A tryptophan on a leucine-rich helix is the landmark of this site on a thioesterase from Robbsia andropogonis, and beside it runs a β-strand with backbone groups available for pairing. The binder is a 125-residue nanobody, and both chains are numbered sequentially rather than by an antibody scheme. Nobody has measured binding here: all structures and outcomes come from computational prediction.

Target: MDAYGHVNNSMYFVYMDQLRILWLESLGLQRPVGQGPAVVNAFMNYRRQLIYPADIICTLYAKPPGRSSMNTRFDVRRQDQPDVVVSDGGATVVWTDYALGQSVPLPDALRARLPAPLA

Starting nanobody: QVQLQESGGGTVQPGGSLKLSCSAAPEIASRILLMGWFRQAPGQEREFVAGIARLRGPTYYADSVKGRFTISRDNAMNAVYLQMNSVKAEDTAVYYCAAFAAASLSIPVTAYLYWGQGTQVTVSS

Predicted starting complex, target first:
């Protein structure tokens, strides 16, 4: 955050990353040692400027998964203007064997918590 | 109901030290993403002071307090502390604890900003 009271654009990435990690941790996933999520892409669109203090609402969503990947989406709104998106973004997460640098299938428990593909 | 409770405010001499504490109610503690401190002097806007994130604990400071104030937390993010050293007259303000916390842990996960009631810090000779 800068000295002028503006929300620094990089803080939206921090909010997004922290919310995703909190959610993943809450699932209590059992995973092999050395396997886990890796963010391979992230983006943010800045639509409006925020000035502190501002009561904000952040929301994390998930799209239907691939074999090894999931796409998350994220938005930020003011609590007093909830119909107006201040910023939106997302991240693509690939389940990865860190030592091998290879993708692995999403844990079944995680897949069960994501939206199902439509027929 | 009180979601965040500050303590540790008081009067301190210039150059002195003071430690503020903020505890989060158990019902929100496990869902906190970030906690931190803002302050407001009379007739001024509330300004950011320091913050600490849940993931690996990155810390953030306003330029006006860097090198003098240190933010820390417990492992469960149930409490956050602000160590104020080398305090100056301009540090006089009401200090507010703030927490950014998820309302639930089911997708879609929505997080909100919660405020404490504030604790007065007065720097005087």
């Amino acid at each position: 955050m800068d000295a002028y009271g503006h929300v620094n654009n990089s803080m939206y990435f921090v909010y997004m990353d922290q919310l995703r990690i909190l959610w993943l941790e809450s699932l209590g996933l059992q995973r092999p040692v050395g396997q886990g999520p890796a963010v391979v892409n992230a983006f943010m669109n800045y639509r409006r400027q925020l000035i502190y203090p501002a009561d904000i609402i952040c929301t994390l969503y998930a799209k239907p998964p691939g074999r090894s990947s999931m796409n998350t989406r994220f938005d930020v709104r003011r609590q007093d203007q909830p119909d107006v998106v201040v910023s939106d973004g997302g991240a693509t997460v690939v389940w990865t064997d860190y030592a091998l640098g290879q993708s692995v299938p999403l844990p079944d428990a995680l897949r069960a918590r994501l939206p199902a593909p439509l027929a | 109901q009180v979601q965040l409770q500050e303590s540790g405010g008081g009067t301190v001499q210039p150059g002195g030290s003071l430690k503020l504490s903020c505890s989060a109610a158990p019902e929100i503690a496990s869902r906190i993403l970030l906690m931190g401190w803002f302050r407001q002097a009379p007739g001024q806007e509330r300004e950011f002071v320091a913050g600490i994130a849940r993931l690996r604990g990155p810390t953030y400071y306003a330029d006006s307090v860097k090198g003098r104030f240190t933010i820390s937390r417990d492992n469960a993010m149930n409490a956050v502390y602000l160590q104020m050293n080398s305090v100056k007259a301009e540090d006089t303000a009401v200090y507010y604890c703030a927490a950014f916390a998820a309302a639930s842990l089911s997708i879609p996960v929505t997080a909100y900003l919660y405020w404490g009631q504030g604790t007065q810090v007065t720097v005087s000779s």

In the starting model, CDR3 pairs with the target's strand at Cys58 and Leu60 and reaches across to its Trp23. CDR1 and CDR2 lie along the target helix around Tyr15 and Gln18. Every replacement below is in the binder, and each design is built on and compared with the best design so far.

With R31D and L55G, the binder is predicted to grip the target about the same, so neither is kept. Arg31 in CDR1 only grazes target Leu22, while Leu55 in CDR2 packs on target Ile21 and hydrogen-bonds through its backbone to Gln18. Neither new residue holds a contact, which suggests the old ones contribute little.

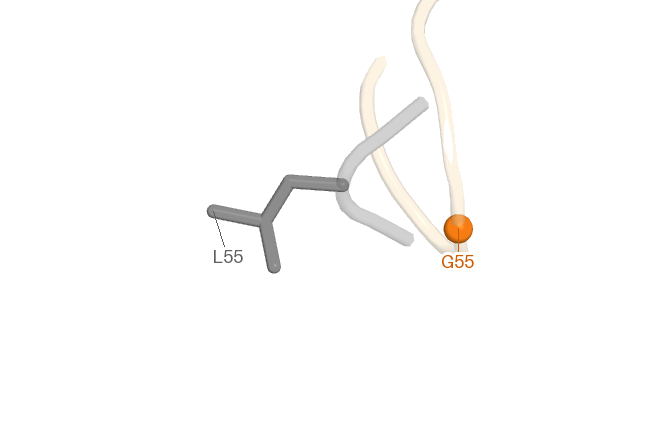
L55G, with the old binder overlaid on the new pose and no target residue near enough to draw; close-ups show old side chains gray, new ones orange and target residues blue. The close-ups each come from a single predicted structure, whose polar contacts are dashed; the discussion ignores those that don't recur across predictions.

The Y60F variant is modelled to bind about as well and is set aside. Either ring at this CDR2 position rests on target Met11 and Val14, so the tyrosine hydroxyl appears dispensable.

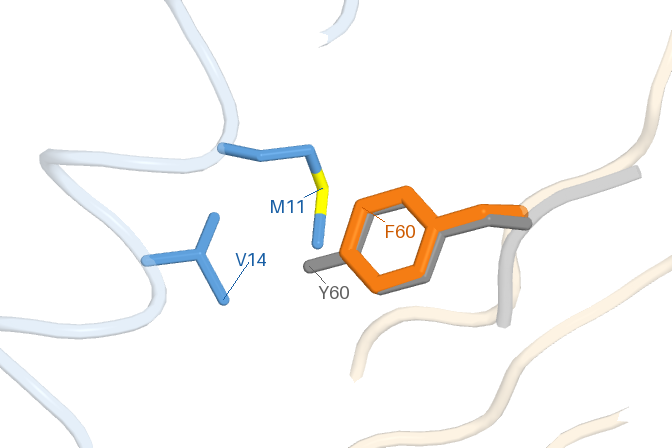
Y60F with target Met11 and Val14.

The binder bearing L55Q performs like the best design so far in the prediction and is not adopted. Polar glutamine gives up leucine's contacts with target Gln18 and Ile21, again with no apparent cost.

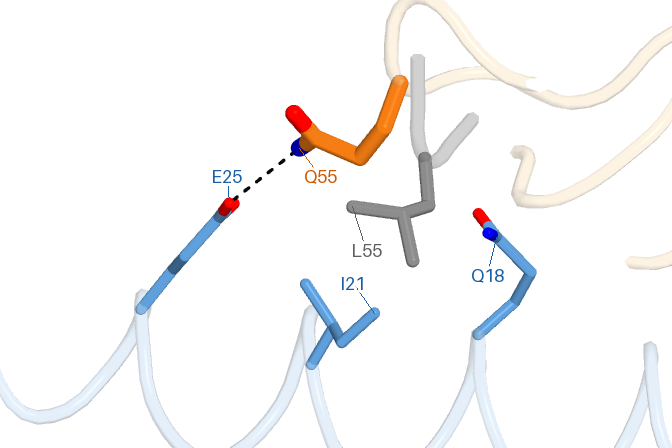
L55Q with target Gln18, Ile21 and Glu25.

With A111L, the computed grip is worse, and alanine stays. This CDR3 residue keeps its backbone hydrogen bond to target Cys58, and leucine adds packing on Leu19 and Cys58. However, the binder's Phe100 loses its own contact with Cys58, so the extra bulk may crowd a space that is already filled.

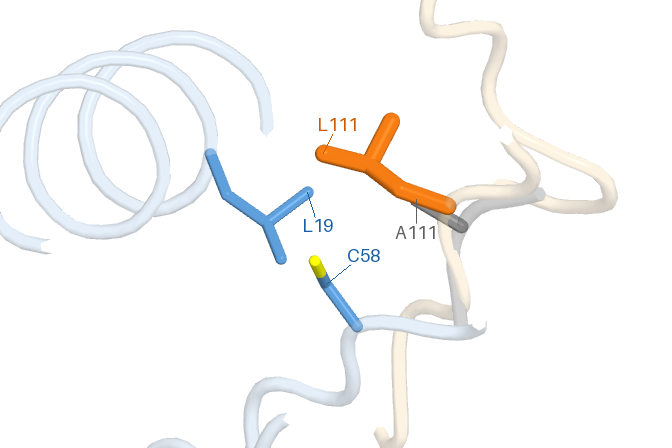
A111L with target Leu19 and Cys58.

The F100L, I107L variant is predicted to bind better and becomes the best design so far. Both sit in CDR3. Leu100 covers target Tyr15, Ile56 and Cys58 just as phenylalanine does, while Leu107 keeps isoleucine's hold on target Trp23 and Leu60 but lets go of Ala62. Leucine may fit these hydrophobic patches more comfortably, though the contacts don't explain the gain and neither replacement is tried alone.

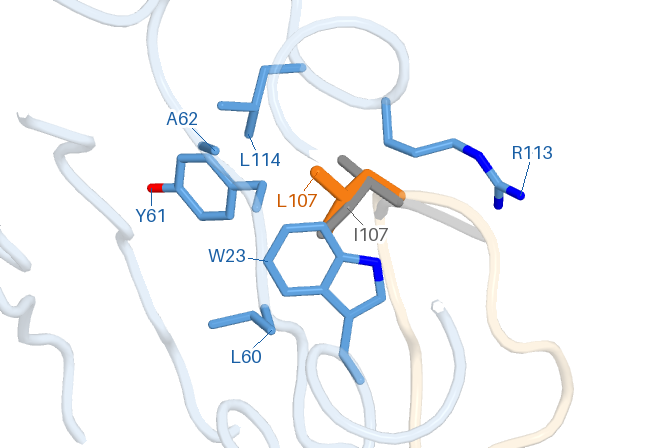
I107L with target Trp23, Leu60, Tyr61, Ala62, Arg113 and Leu114.

The binder bearing L105W and P108D falls far below the best design so far in the model and is dropped. In CDR3, Trp105 adds target Trp23 to leucine's contacts with Leu22 and Ser26, and Asp108, like proline, only brushes the strand. Meanwhile CDR2 loses contacts with target Gln18 and Met11. The large ring could be displacing the binder, or the loop could miss proline's rigidity.

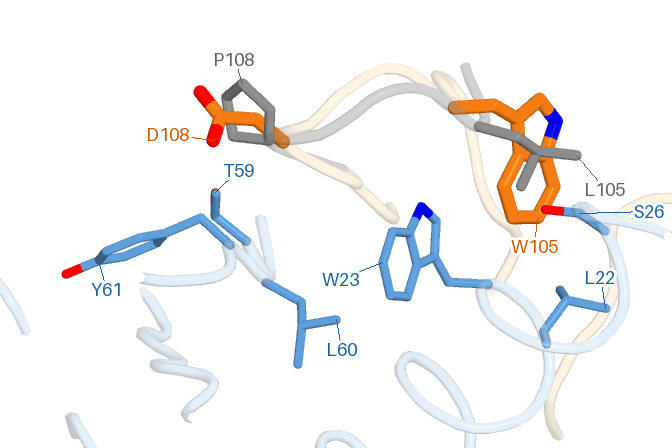
L105W and P108D with target Leu22, Trp23, Ser26, Thr59, Leu60 and Tyr61.

With A111E and L113A, the predicted grip is far worse, and both are rejected. Glu111 keeps the backbone bond to target Cys58 but presses a charge against hydrophobic Leu19. Ala113 touches target Asp55 and loses the backbone bond that Leu113 makes to Ile56, and the binder's Leu100 slips off Tyr15 and Cys58. Burying a carboxylate and shortening the strand pairing are both plausible causes.

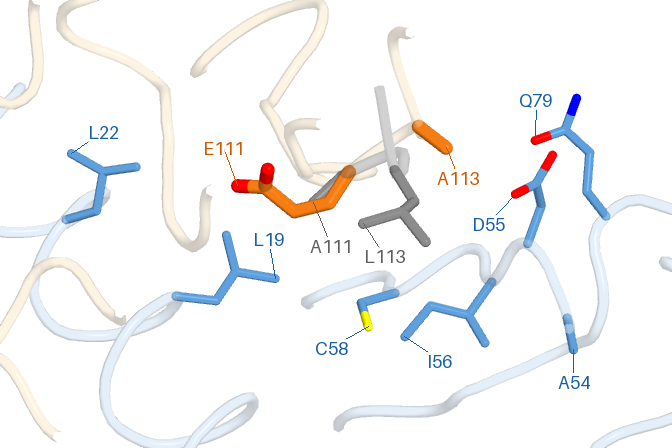
A111E and L113A with target residues including Leu19, Asp55, Ile56 and Cys58.

The L33Q, A102R variant is expected to bind about as well and is not carried forward. In CDR1, Leu33 packs on target Tyr15, Gln18 and Leu19, whereas glutamine rests on Leu22. Arg102 in CDR3 also settles on Leu22, which alanine hardly reaches, so the new packing may offset what is lost.

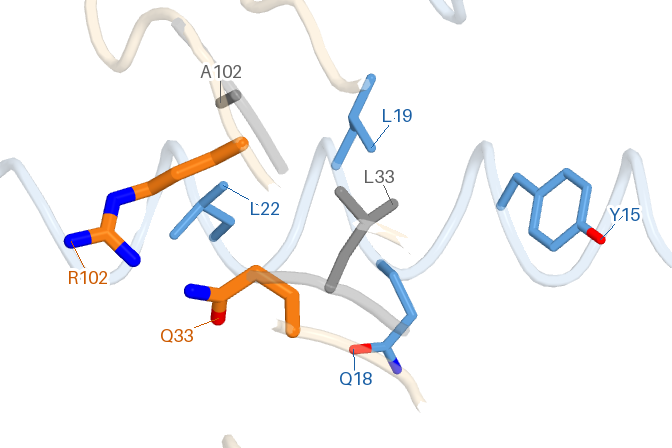
L33Q and A102R with target Tyr15, Gln18, Leu19 and Leu22.

The binder bearing T110K and Y112V is computed to match the best design so far, which stays unchanged. Where threonine only skims the target strand, Lys110 packs on Ile57 and Thr59 and hydrogen-bonds to the latter. Val112 retains tyrosine's contact with target Ile57, so a ring seems unnecessary there.

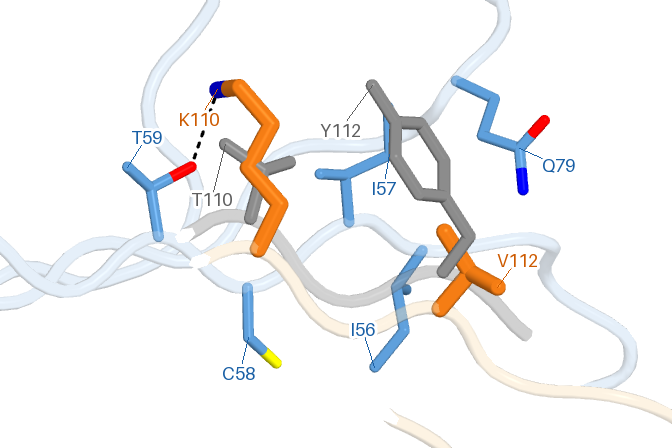
T110K and Y112V with target Ile56, Ile57, Cys58, Thr59 and Gln79.

With A111G, the modelled grip is worse, so alanine remains. The backbone bond to target Cys58 survives, but CDR1 and CDR2 lose contacts with Gln18 and Met11. Since leucine also does worse here, a methyl group looks like the size that suits this spot, probably steadying the strand without crowding it.

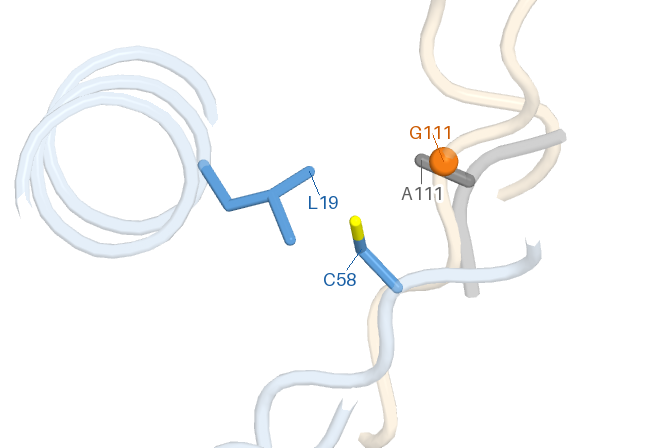
A111G with target Leu19 and Cys58.

The L55I variant is predicted to bind better and takes over as the best design so far, with F100L and I107L retained. Isoleucine keeps the backbone bond to target Gln18 and the packing on Ile21, and now packs on Gln18 too. The neutral results with glycine and glutamine suggest that leucine makes poor use of this patch, and that a β-branched shape sits more snugly against the helix.

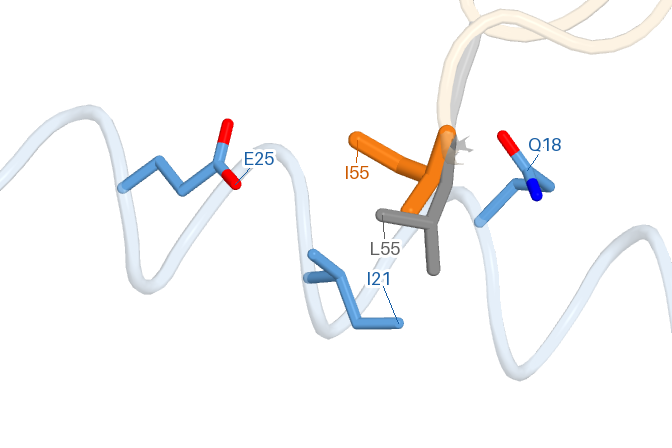
L55I with target Gln18, Ile21 and Glu25.

The binder bearing V109L and Y112K underperforms the best design so far in the prediction and is discarded. In CDR3, Leu109 repeats valine's packing on target Leu19 and Trp23 and its backbone bond to Leu60. Lys112 loses tyrosine's packing on target Ile57 and only grazes Ile56. That loss is the more visible one, but either replacement could be responsible.

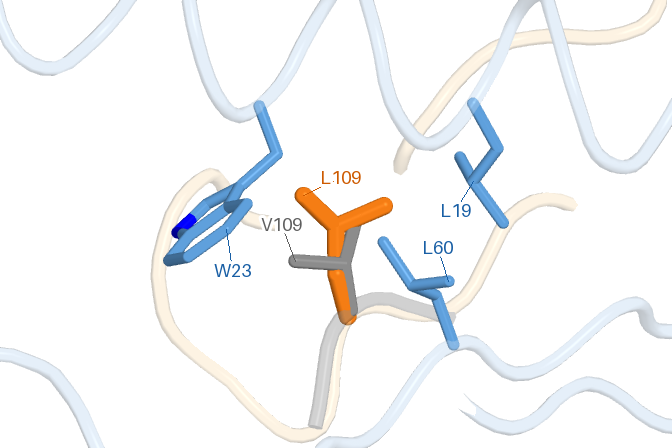
V109L with target Leu19, Trp23 and Leu60.

With T110H, the expected grip is about the same, and threonine stays. Histidine turns a glancing contact into packing and a hydrogen bond with target Thr59. As with lysine, engaging that residue brings no evident benefit.

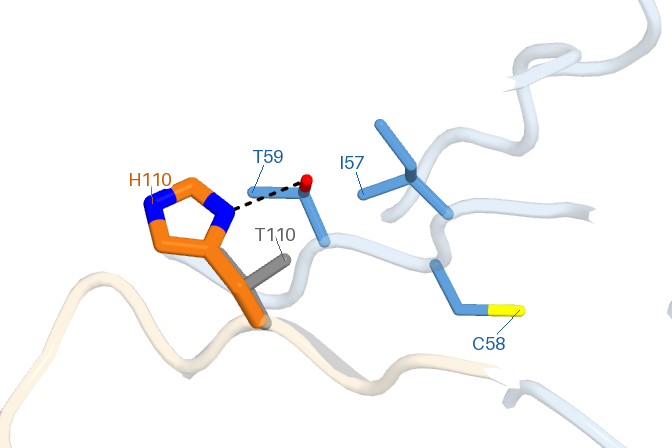
T110H with target Ile57, Cys58 and Thr59.

The R56Y, V109L variant is modelled to bind worse and is not kept. Arg56 in CDR2 has no stable contact, and tyrosine merely brushes target Ile21 and Glu25. Leu109 again has valine's partners, while the binder's Arg54 loses its backbone bond to target Gln18, hinting at a shift along the helix.

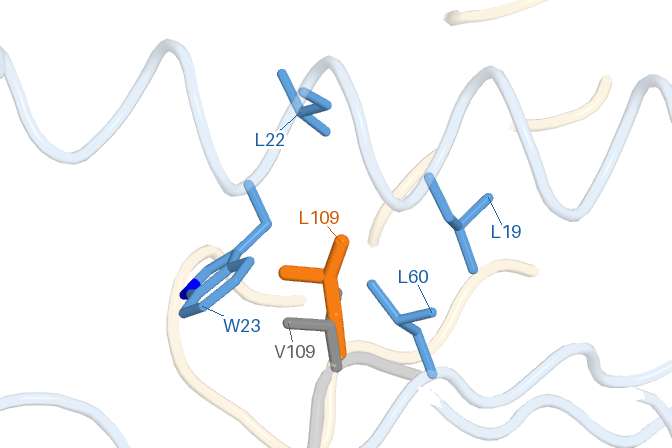
V109L with target Leu19, Leu22, Trp23 and Leu60.

The binder bearing V109L and T110I is computed to trail the best design so far and is also left behind. Ile110 skims target Ile57, Cys58 and Thr59 just as threonine does, and Leu109 keeps the usual contacts, so these offer no explanation. Because position 110 tolerates other residues, suspicion falls on Leu109.

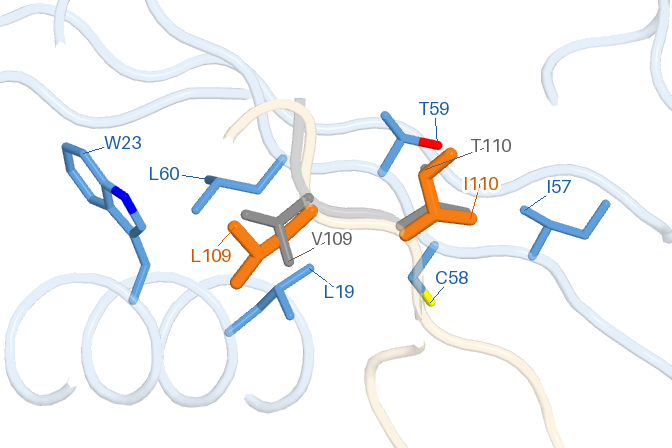
V109L and T110I with target Leu19, Trp23, Ile57, Cys58, Thr59 and Leu60.

With L105T and V109L, the predicted grip is worse, and neither is adopted. The shorter Thr105 gives up leucine's packing on target Leu22 and Ser26. Leu109 now reaches Leu22 as well, but the binder's Ala53 and Arg54 come away from target Gln18. Lost hydrophobic cover at 105 may add to a poor fit at 109.

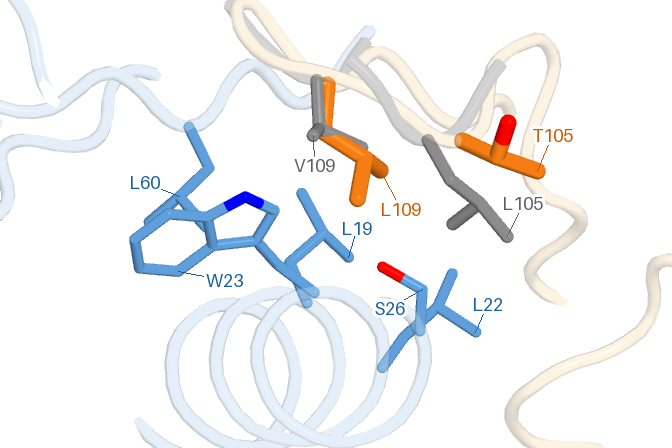
L105T and V109L with target Leu19, Leu22, Trp23, Ser26 and Leu60.

The S106E, V109L variant is expected to bind worse and is dropped. Ser106 in CDR3 makes no lasting contact, and glutamate only just reaches target Arg113. Leu109 keeps valine's contacts, while the binder's Leu34 and Arg54 lose target Gln18. V109L is never tried alone, but its poor showing with every partner suggests that leucine is too long, or less suited to strand pairing than valine.

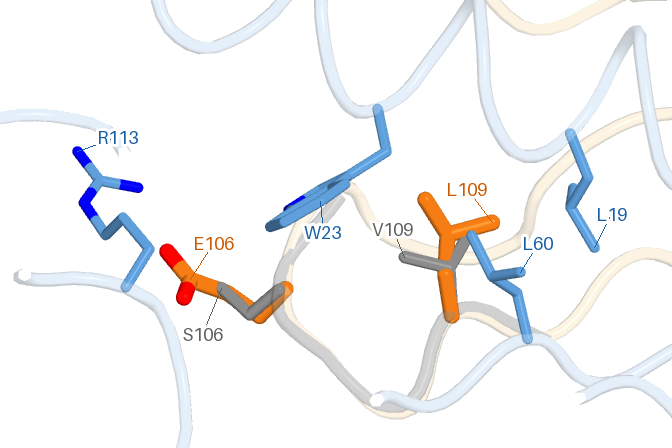
S106E and V109L with target Leu19, Trp23, Leu60 and Arg113.

The binder bearing L33I and Y112K underperforms the best design so far in the model, and both are rejected. Ile33 keeps target Gln18 but trades Tyr15 and Leu19 for Leu22. Lys112 again fails to pack on target Ile57, which points toward a hydrophobic residue there, although the two effects can't be separated.

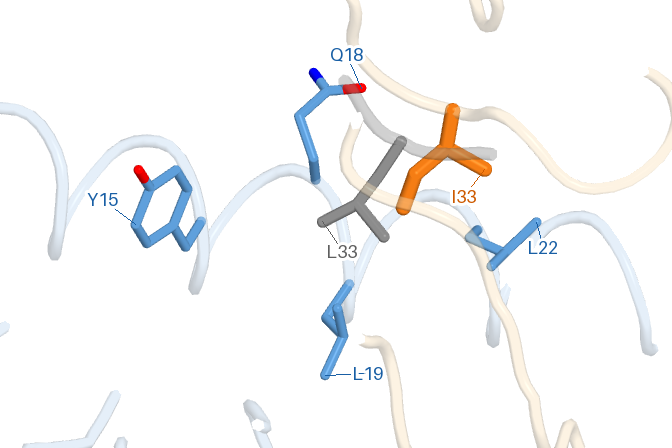
L33I with target Tyr15, Gln18, Leu19 and Leu22.

The best design overall carries L55I, F100L and I107L. It is predicted to bind far better than the starting nanobody, and its modelled interface is a confident one.

Final nanobody: QVQLQESGGGTVQPGGSLKLSCSAAPEIASRILLMGWFRQAPGQEREFVAGIARIRGPTYYADSVKGRFTISRDNAMNAVYLQMNSVKAEDTAVYYCAALAAASLSLPVTAYLYWGQGTQVTVSS

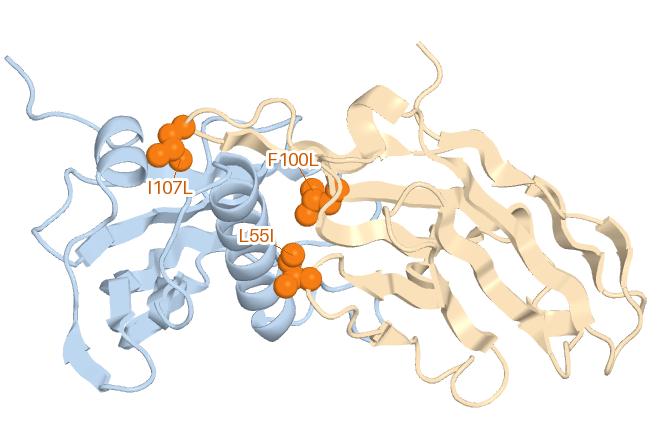
The final complex, with the target pale blue, the binder pale orange and the side chains that differ from the start as orange spheres.

For this target, the predictions favor a CDR3 that pairs with the strand, using the backbone of binder residues 109, 111 and 113 against target Leu60, Cys58 and Ile56. The side chains facing the helix do best when compact, with valine at 109 against target Leu19 and Trp23, and alanine at 111. Around them, the favored set is leucine at 100 on target Tyr15, Ile56 and Cys58, at 105 on Leu22 and Ser26, and at 107 on Trp23 and Leu60. In CDR2, the models prefer isoleucine at 55 against target Gln18 and Ile21, and accept tyrosine or phenylalanine at 60. Position 110 is permissive, while 112 seems to want something hydrophobic on target Ile57.

The predictions argue against enlarging or removing the side chain at 111. From paired replacements, and so less firmly, they also discourage charge at 111, leucine at 109, lysine at 112, and disturbing Leu105, Pro108 or Leu113. Extra contacts alone are a poor guide here, as the computed gains come from changing the shape of side chains that are already hydrophobic.